The target is a GatB/YqeY domain-containing protein from Candidatus Magasanikbacteria.

Target sequence: MNTKEKIEQDAVVALKNKESRLSILRMLKTALQNAIIEKRGKENNPQVELTEEEVLSIIRRQIKQLKDALVDFAKANRTELLEKAQEEIIVLEQYLPAELTVEEVAKLVDEAIKELSATAKDLGKVMGLVMKKAGGRAEGNTVKELVSKKLV

Starting minibinder: SKFSKGEMEAIDAVFFKLDAAIERAFDKALKNFDRELKKLQNKIKKRKAKAKKVKKLKKKVKKLTKKAQKANRKLGIKQQALYAVYAALQ

Predicted starting complex, target first:
Amino acid sequence: MNTKEKIEQDAVVALKNKESRLSILRMLKTALQNAIIEKRGKENNPQVELTEEEVLSIIRRQIKQLKDALVDFAKANRTELLEKAQEEIIVLEQYLPAELTVEEVAKLVDEAIKELSATAKDLGKVMGLVMKKAGGRAEGNTVKELVSKKLV
Amino acid sequence: SKFSKGEMEAIDAVFFKLDAAIERAFDKALKNFDRELKKLQNKIKKRKAKAKKVKKLKKKVKKLTKKAQKANRKLGIKQQALYAVYAALQ
Repeated sequence: MNTKEKIEQDAVVALKNKESRLSILRMLKTALQNAIIEKRGKENNPQVELTEEEVLSIIRRQIKQLKDALVDFAKANRTELLEKAQEEIIVLEQYLPAELTVEEVAKLVDEAIKELSATAKDLGKVMGLVMKKAGGRAEGNTVKELVSKKLV
Repeated sequence: SKFSKGEMEAIDAVFFKLDAAIERAFDKALKNFDRELKKLQNKIKKRKAKAKKVKKLKKKVKKLTKKAQKANRKLGIKQQALYAVYAALQ
């Protein structure tokens, strides 16, 4: 069962049980449907679906937006909003896979460099392949640092 | 303060009826977009190589896409407003 399907299933459960997490799941559904509409329009294909990586990227963006808002709520002493955003982050993080360790990312970087026979000029190509191999389990800045280091 | 149990039951019934209506609107919006996109896709496939006509149709796809995204975001805002009111009544 992919992440989009799990979110949908959890929203059904949250609705039946009148759970507070339903609000953030509905917000996530809106973001996912907006992304599906964009992808289908860009590719001119009404049957294309979001990939697992695209779903995870949307979730990470939502979490980032909530984390950025925490700073503002804390500065303004908006305790109820702060606590709500913290709860929402916890719910969303449960859909993210465990991040790859630095060692696991380094392995993917080595594989990508070997596969592409990469030199220092190929940073972007190596980045792209590593991010694809990582399946959304690695942060881009971490990958970039390791790729830059290994392409010396 | 909180409402009575009977009042909360009535509030719950209205809330979930409205939520269900909004969810149906999300489904309808996507189905309408997909149907119109399919029509434009078919027209593009059937056009023989006149770049101006294909470019015009691709512009229509972009306009359709933006309109659908705007409608989708408005539904999301409405649903979040519904949830905010419901939370305040708890």

Every structure and binding outcome here comes from computation, not from experiment.

The first trial made three substitutions in the binder: L30Y, T65W and Q69F. On the first helix, L30 had rested against the target's Q33. On the second, T65 had touched the target's I37 and G41, while Q69 lay against N34, I37 and E38 and hydrogen-bonded to the N34 backbone. Predicted binding after these changes was weaker. W65 reached further, to the target's R40 and P46, but Y30 left Q33 and F69 could not make the hydrogen bond. Other contacts vanished too, suggesting that the added aromatic bulk disturbed the fit. The starting design remained the parent sequence, the best so far and the base for the next trial.

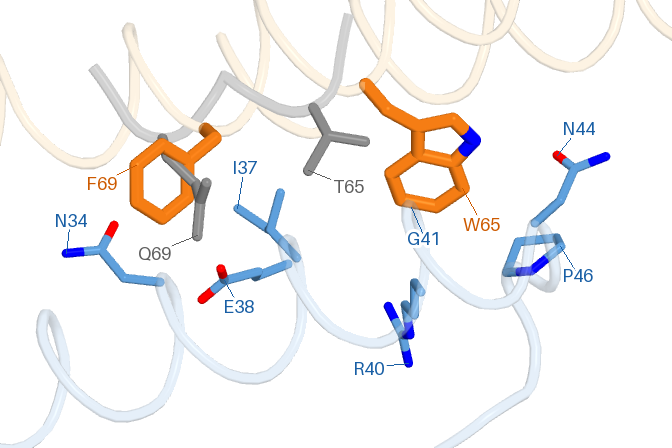
T65W and Q69F near the target's N34, I37, E38, R40, G41 and P46, with old side chains in gray, new ones in orange and target residues in blue. Only one of the repeated predictions is pictured each time, with dashes for its possible hydrogen bonds; the text counts only contacts that most of the models share.

Trial 2 combined F26L, F33Y and Q69D. The binder's F26 had touched the target's T30 and made a backbone hydrogen bond with Q33, F33 had leaned on I37, and Q69 had spanned N34, I37 and E38. For this binder, the set greatly hindered predicted binding. No reliable pose emerged, so there were no new contacts to read. One possible cause is repulsion between the new aspartate and the target's E38.

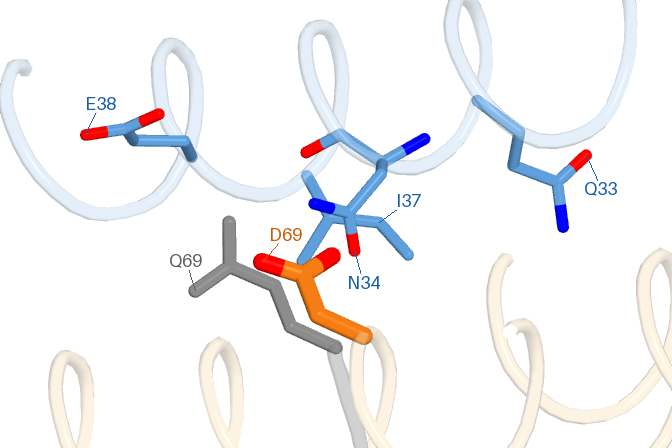
Q69D, laid onto the earlier design's pose, beside the target's Q33, N34, I37 and E38.

Trial 3 tried L30A, L37I and Q80Y. L30 had met the target's Q33, L37 had nestled against R40, N44 and P46, and Q80 had hydrogen-bonded to S23 and touched M27. Against the parent sequence, the computed outcome was a large loss. The binder had no convincing placement. Shortening one leucine, reshaping another and enlarging a polar contact could each have spoiled the fit.

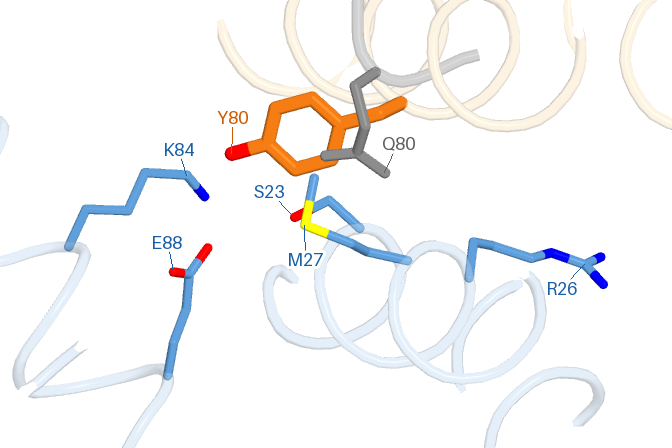
Q80Y with the target's S23, R26 and M27.

Trial 4 changed the second helix with G76S, Q80R and Y83D. G76 had grazed the target's T30, Q80 had engaged S23 and M27, and Y83 had covered L22, S23 and R26, hydrogen-bonding to the last. These substitutions sharply weakened predicted affinity, and left the pose uncertain. Aspartate cannot replace the broad surface of a tyrosine, and an arginine near the target's R26 may have been unwelcome.

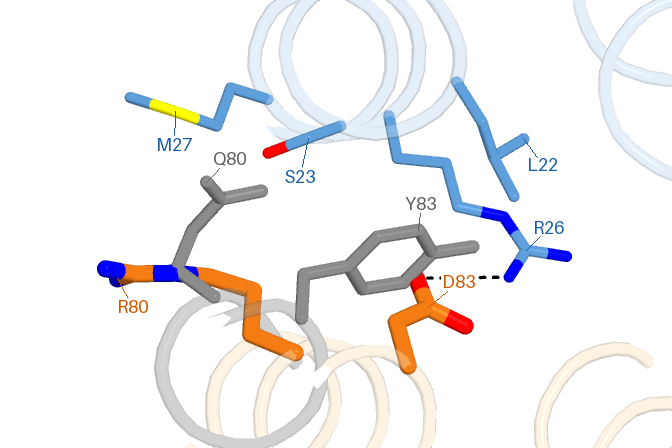
Y83D and Q80R near the target's L22, S23, R26 and M27.

Trial 5 paired D19A with L30D. The binder's D19 had formed a salt bridge with the target's R26, and L30 had lain against Q33. Modelled binding afterwards was much weaker, with no dependable pose. Alanine cannot pair with arginine, and aspartate is costly to bury where a leucine sat, so either could have been responsible.

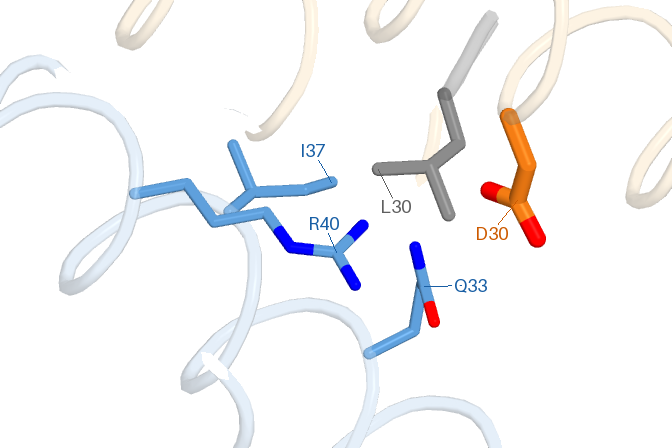
L30D with the target's Q33, I37 and R40.

Trial 6 introduced F26K, Q69M and K74G. F26 had contacted the target's T30 and Q33, Q69 had sat on N34, I37 and E38, and K74 had no lasting partner. Together they helped predicted binding. The binder's K26 kept the old contacts and added a hydrogen bond to T30, and its neighbor D27 gained a salt bridge with the target's K29. M69 gave up the hydrogen bond to N34 but touched the same three residues, while G74 stayed out of contact. A flexible, nonpolar methionine plausibly suits the target's I37, though no single substitution can be credited. All three were carried into the new parent sequence.

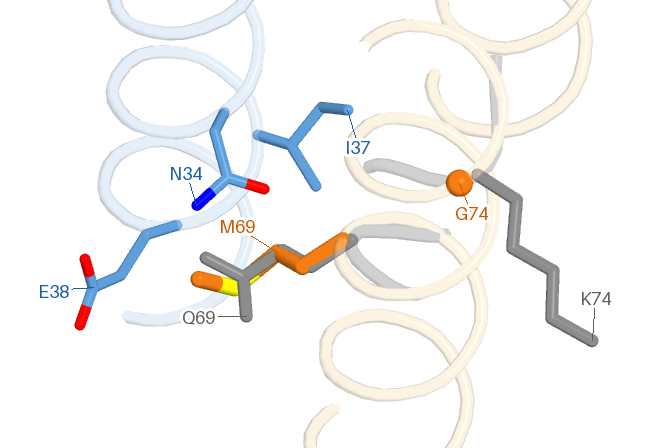
Q69M and K74G, with the target's N34, I37 and E38.

Trial 7 made E23K and A68F. The binder's E23 had formed salt bridges with the target's R26 and K29, and A68 had touched I37. The predicted result, relative to the new parent sequence, was a loss. K23 still lay against R26, but both bridges were gone and its positive charge sat close to K29. F68 found no partner beyond I37, and the binder's K26 and N72 lost hydrogen bonds to Q33. The charge reversal seems the likelier cause.

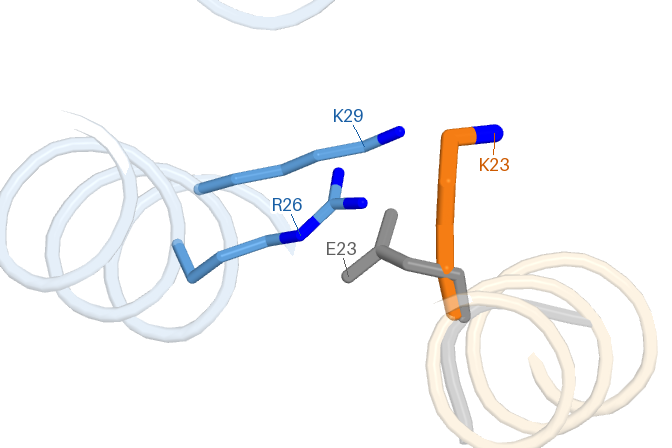
E23K beside the target's R26 and K29.

Trial 8 tested K38G and A51K. K38, on the binder's first helix, had rested on the target's P46, while A51, in the loop between the helices, had no regular contact. The pair greatly improved predicted affinity. G38 only brushed P46, K51 found no steady partner, and the binder's K26 and L30 each lost some packing. The contacts do not explain the gain, although removing a positive charge near the target's R40 might have helped. Both substitutions joined the parent sequence.

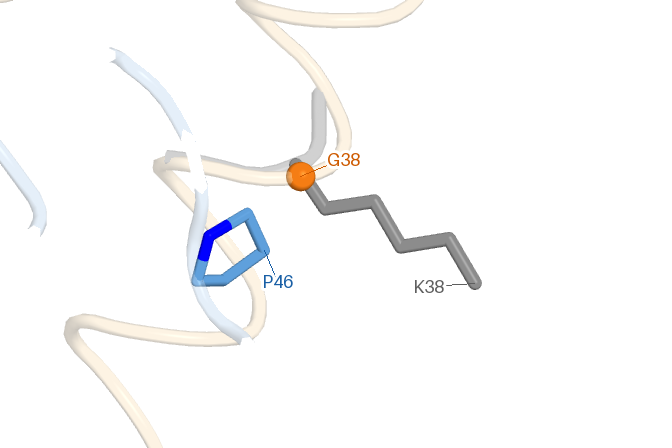
K38G next to the target's P46.

Trial 9 brought F16V, K26M and M69K. F16 had lain against the target's L15 and K18, the binder's K26 had hydrogen-bonded to R26, T30 and Q33, and M69 had covered N34, I37 and E38. Predicted binding was about the same. V16 hardly reached L15, and M26 kept only the Q33 hydrogen bond while resting on T30. K69 formed a salt bridge with E38, and the binder's N72 gained a hydrogen bond to N34. Gains and losses may have cancelled, and the parent sequence stayed.

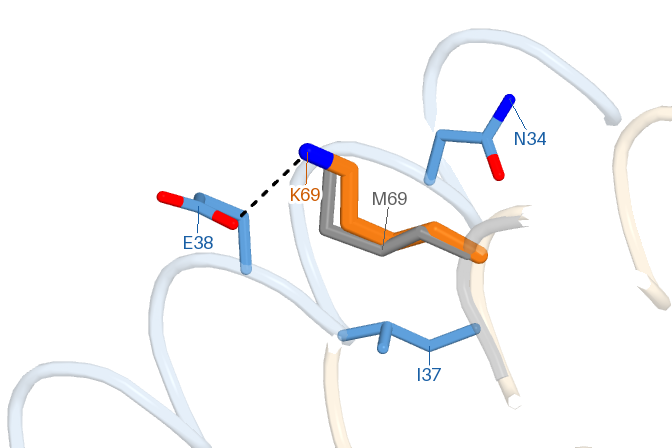
M69K with the target's N34, I37 and E38.

Trial 10 combined D19Y, I44Q and T65D. D19 had paired with the target's R26, I44 had skimmed N44, and T65 had sat against I37 and G41. This combination badly hindered modelled binding, and no trustworthy pose was found. It removed a salt bridge and put an acid by the target's nonpolar I37 and acidic E38, both plausible penalties.

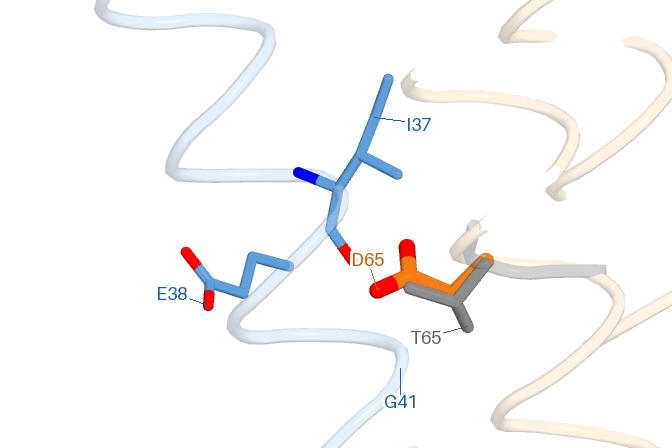
T65D, laid onto the earlier design's pose, near the target's I37, E38 and G41.

Trial 11 made F33K and N72R. The binder's F33 had pressed on the target's I37, and N72 had touched Q33 and I37 while hydrogen-bonding to Q33 and the T30 backbone. Compared with the parent sequence, this was a large predicted loss. K33 still touched I37 and hydrogen-bonded to its backbone. R72 kept a hydrogen bond to Q33 but lost the one to T30 and moved off I37. Despite some new contacts elsewhere, two long, charged side chains probably made poor cover for that isoleucine.

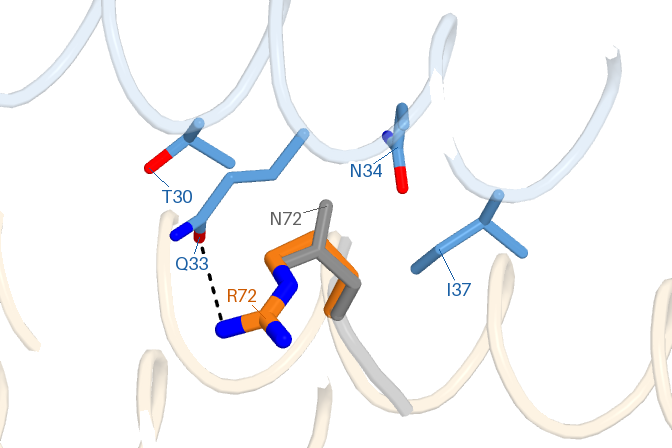
N72R among the target's T30, Q33, N34 and I37.

Trial 12 tried A20G, D27K and Q79F. A20 had no steady contact, D27 had bridged to the target's K29, and Q79 had leaned on R26. These left predicted affinity essentially as it was. G20 remained out of contact and K27 lost the bridge, while F79 touched the target's L22 as well as R26. Either the bridge mattered little or the added nonpolar contact made up for it. None was kept.

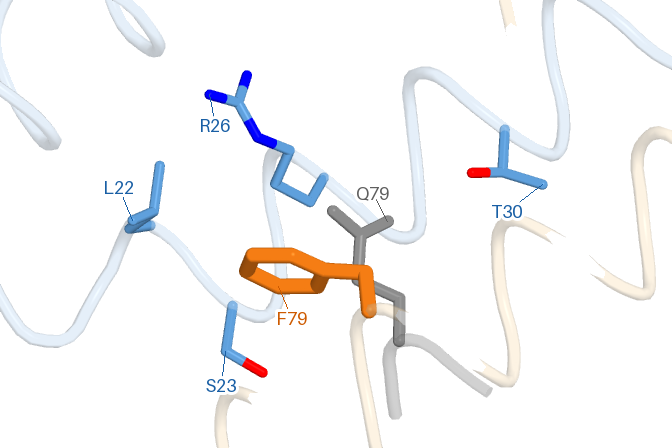
Q79F with the target's L22, S23, R26 and T30.

Trial 13 paired K26F with M69K. The binder's K26 had made hydrogen bonds to the target's R26, T30 and Q33, and M69 had lain along N34, I37 and E38. Computed binding was little changed. The restored F26 rested on T30 and kept the Q33 backbone bond, and K69 again bridged to E38. As in trial 9, this suggests that the lysine at 26 was replaceable, at least with a lysine at 69. The parent sequence stood.

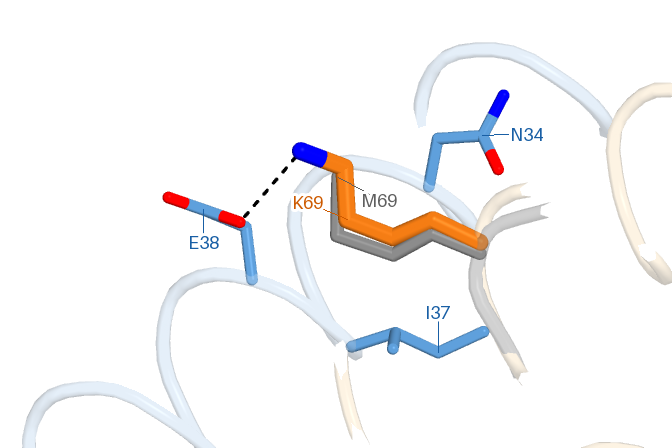
M69K alongside the target's N34, I37 and E38.

Trial 14 introduced D19N, E23Y and M69D. D19 and E23 had both paired with the target's R26, E23 also with K29, and M69 had touched N34, I37 and E38. The trio severely hindered predicted binding, and the binder found no credible pose. The charges seem mismatched in both places, with two acids removed from a basic patch and one added beside the target's E38.

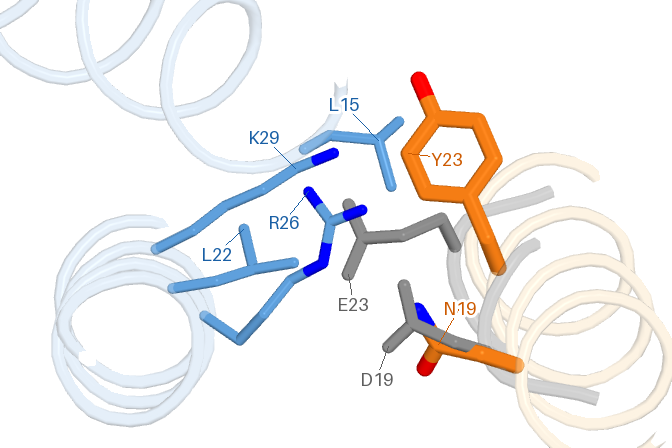
E23Y and D19N, laid onto the earlier design's pose, near the target's L15, L22, R26 and K29.

Trial 15 made E23D and D34Y. E23 had bridged to the target's R26 and K29, while the binder's D34 had bridged to R40 and touched P46. Against the parent sequence, the predicted outcome was a wash. D23 kept both salt bridges, suggesting that charge mattered more than length there. Y34 lost its bridge and the P46 contact but still lay against R40. Neither was carried forward.

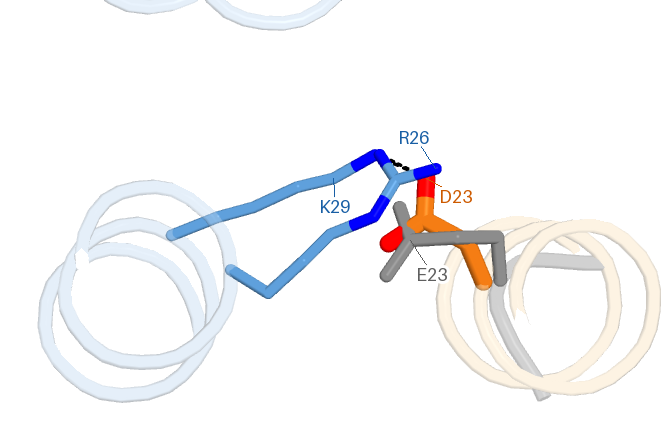
E23D beside the target's R26 and K29.

Trial 16 combined E23A, F33K and I44K. E23 had engaged the target's R26 and K29, F33 had covered I37, and I44 had just reached N44. They greatly weakened predicted affinity, leaving no reliable pose. Losing the acid at 23 and placing lysine at 33 had each featured in earlier losses, so both are suspects.

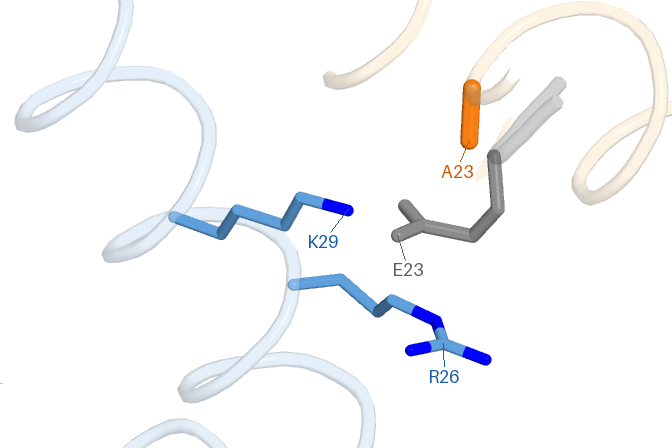
E23A, laid onto the earlier design's pose, with the target's R26 and K29.

Trial 17 tested K26F, D34N and M69K. The binder's K26 had hydrogen-bonded to the target's R26, T30 and Q33, D34 had met R40 and P46, and M69 had spanned N34, I37 and E38. Predicted binding was roughly the same, so the parent sequence remained. F26 and K69 behaved as in trial 13, and the binder's N34 swapped the salt bridge with R40 for a hydrogen bond. Since D34N alone separated the two trials, that negative charge appears dispensable.

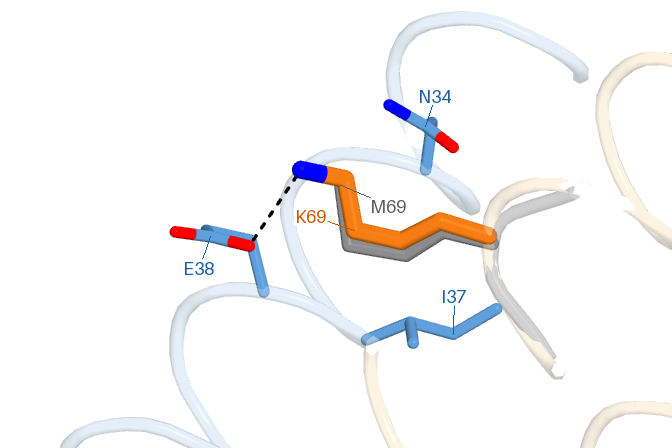
M69K near the target's N34, I37 and E38.

Trial 18 made D12G, I44H and V61I. D12 had only grazed the target's K18, I44 had skimmed N44, and V61 had rested on G41. For this binder, the set was about neutral for predicted binding. G12 lost contact, H44 remained marginal, and I61 extended to the target's N44 as the binder's L37 lost touch with it. These positions lie at the edges of the interface, which may explain their tolerance. None was kept.

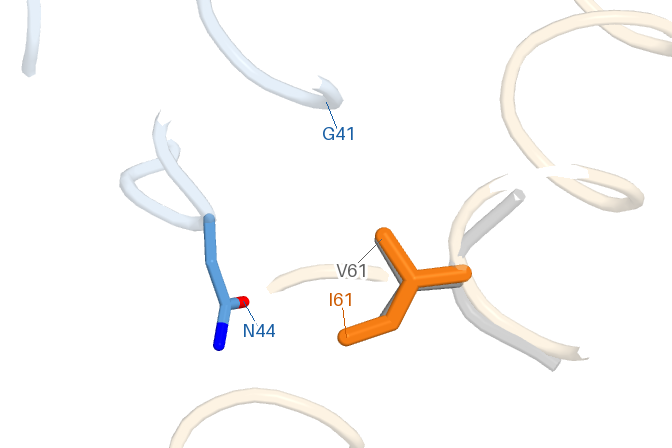
V61I with the target's G41 and N44.

The best design overall came from trial 8. It carried F26K, K38G, A51K, Q69M and K74G, and was predicted to bind far better than the start, with a confidently modelled interface.

Final minibinder: SKFSKGEMEAIDAVFFKLDAAIERAKDKALKNFDRELGKLQNKIKKRKAKKKKVKKLKKKVKKLTKKAMKANRGLGIKQQALYAVYAALQ

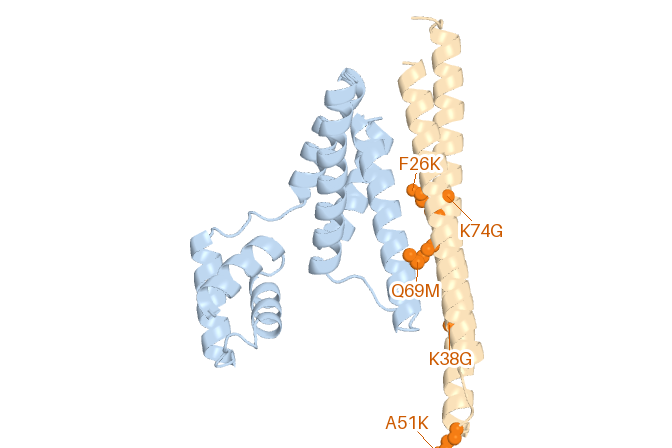
The whole final complex, with the target in pale blue, the binder in pale orange and side chains that differ from the start as orange spheres.

The predictions favor acids at binder positions 19 and 23, facing the target's R26 and K29, with either glutamate or aspartate at 23. They also favor largely uncharged cover for the target's I37, supplied by F33, T65, A68 and M69, with N72 hydrogen-bonding to T30 and Q33. Position 69 accepted long, flexible methionine or lysine, the latter pairing with the target's E38. The binder's L30, L37, Q80 and Y83 are also worth keeping, since every variant that changed one was predicted to bind worse. Glycine at 38 and lysine at 51 brought the largest predicted gain together, for unclear reasons.

There was more freedom at binder positions 16, 26, 27, 34, 61 and 79. The predictions argue against aspartate at 65 or 69, positive charge at 23, 33 or 72, and several added aromatics around the target's I37. Because the substitutions came in groups, these preferences are inferences from patterns across the trials.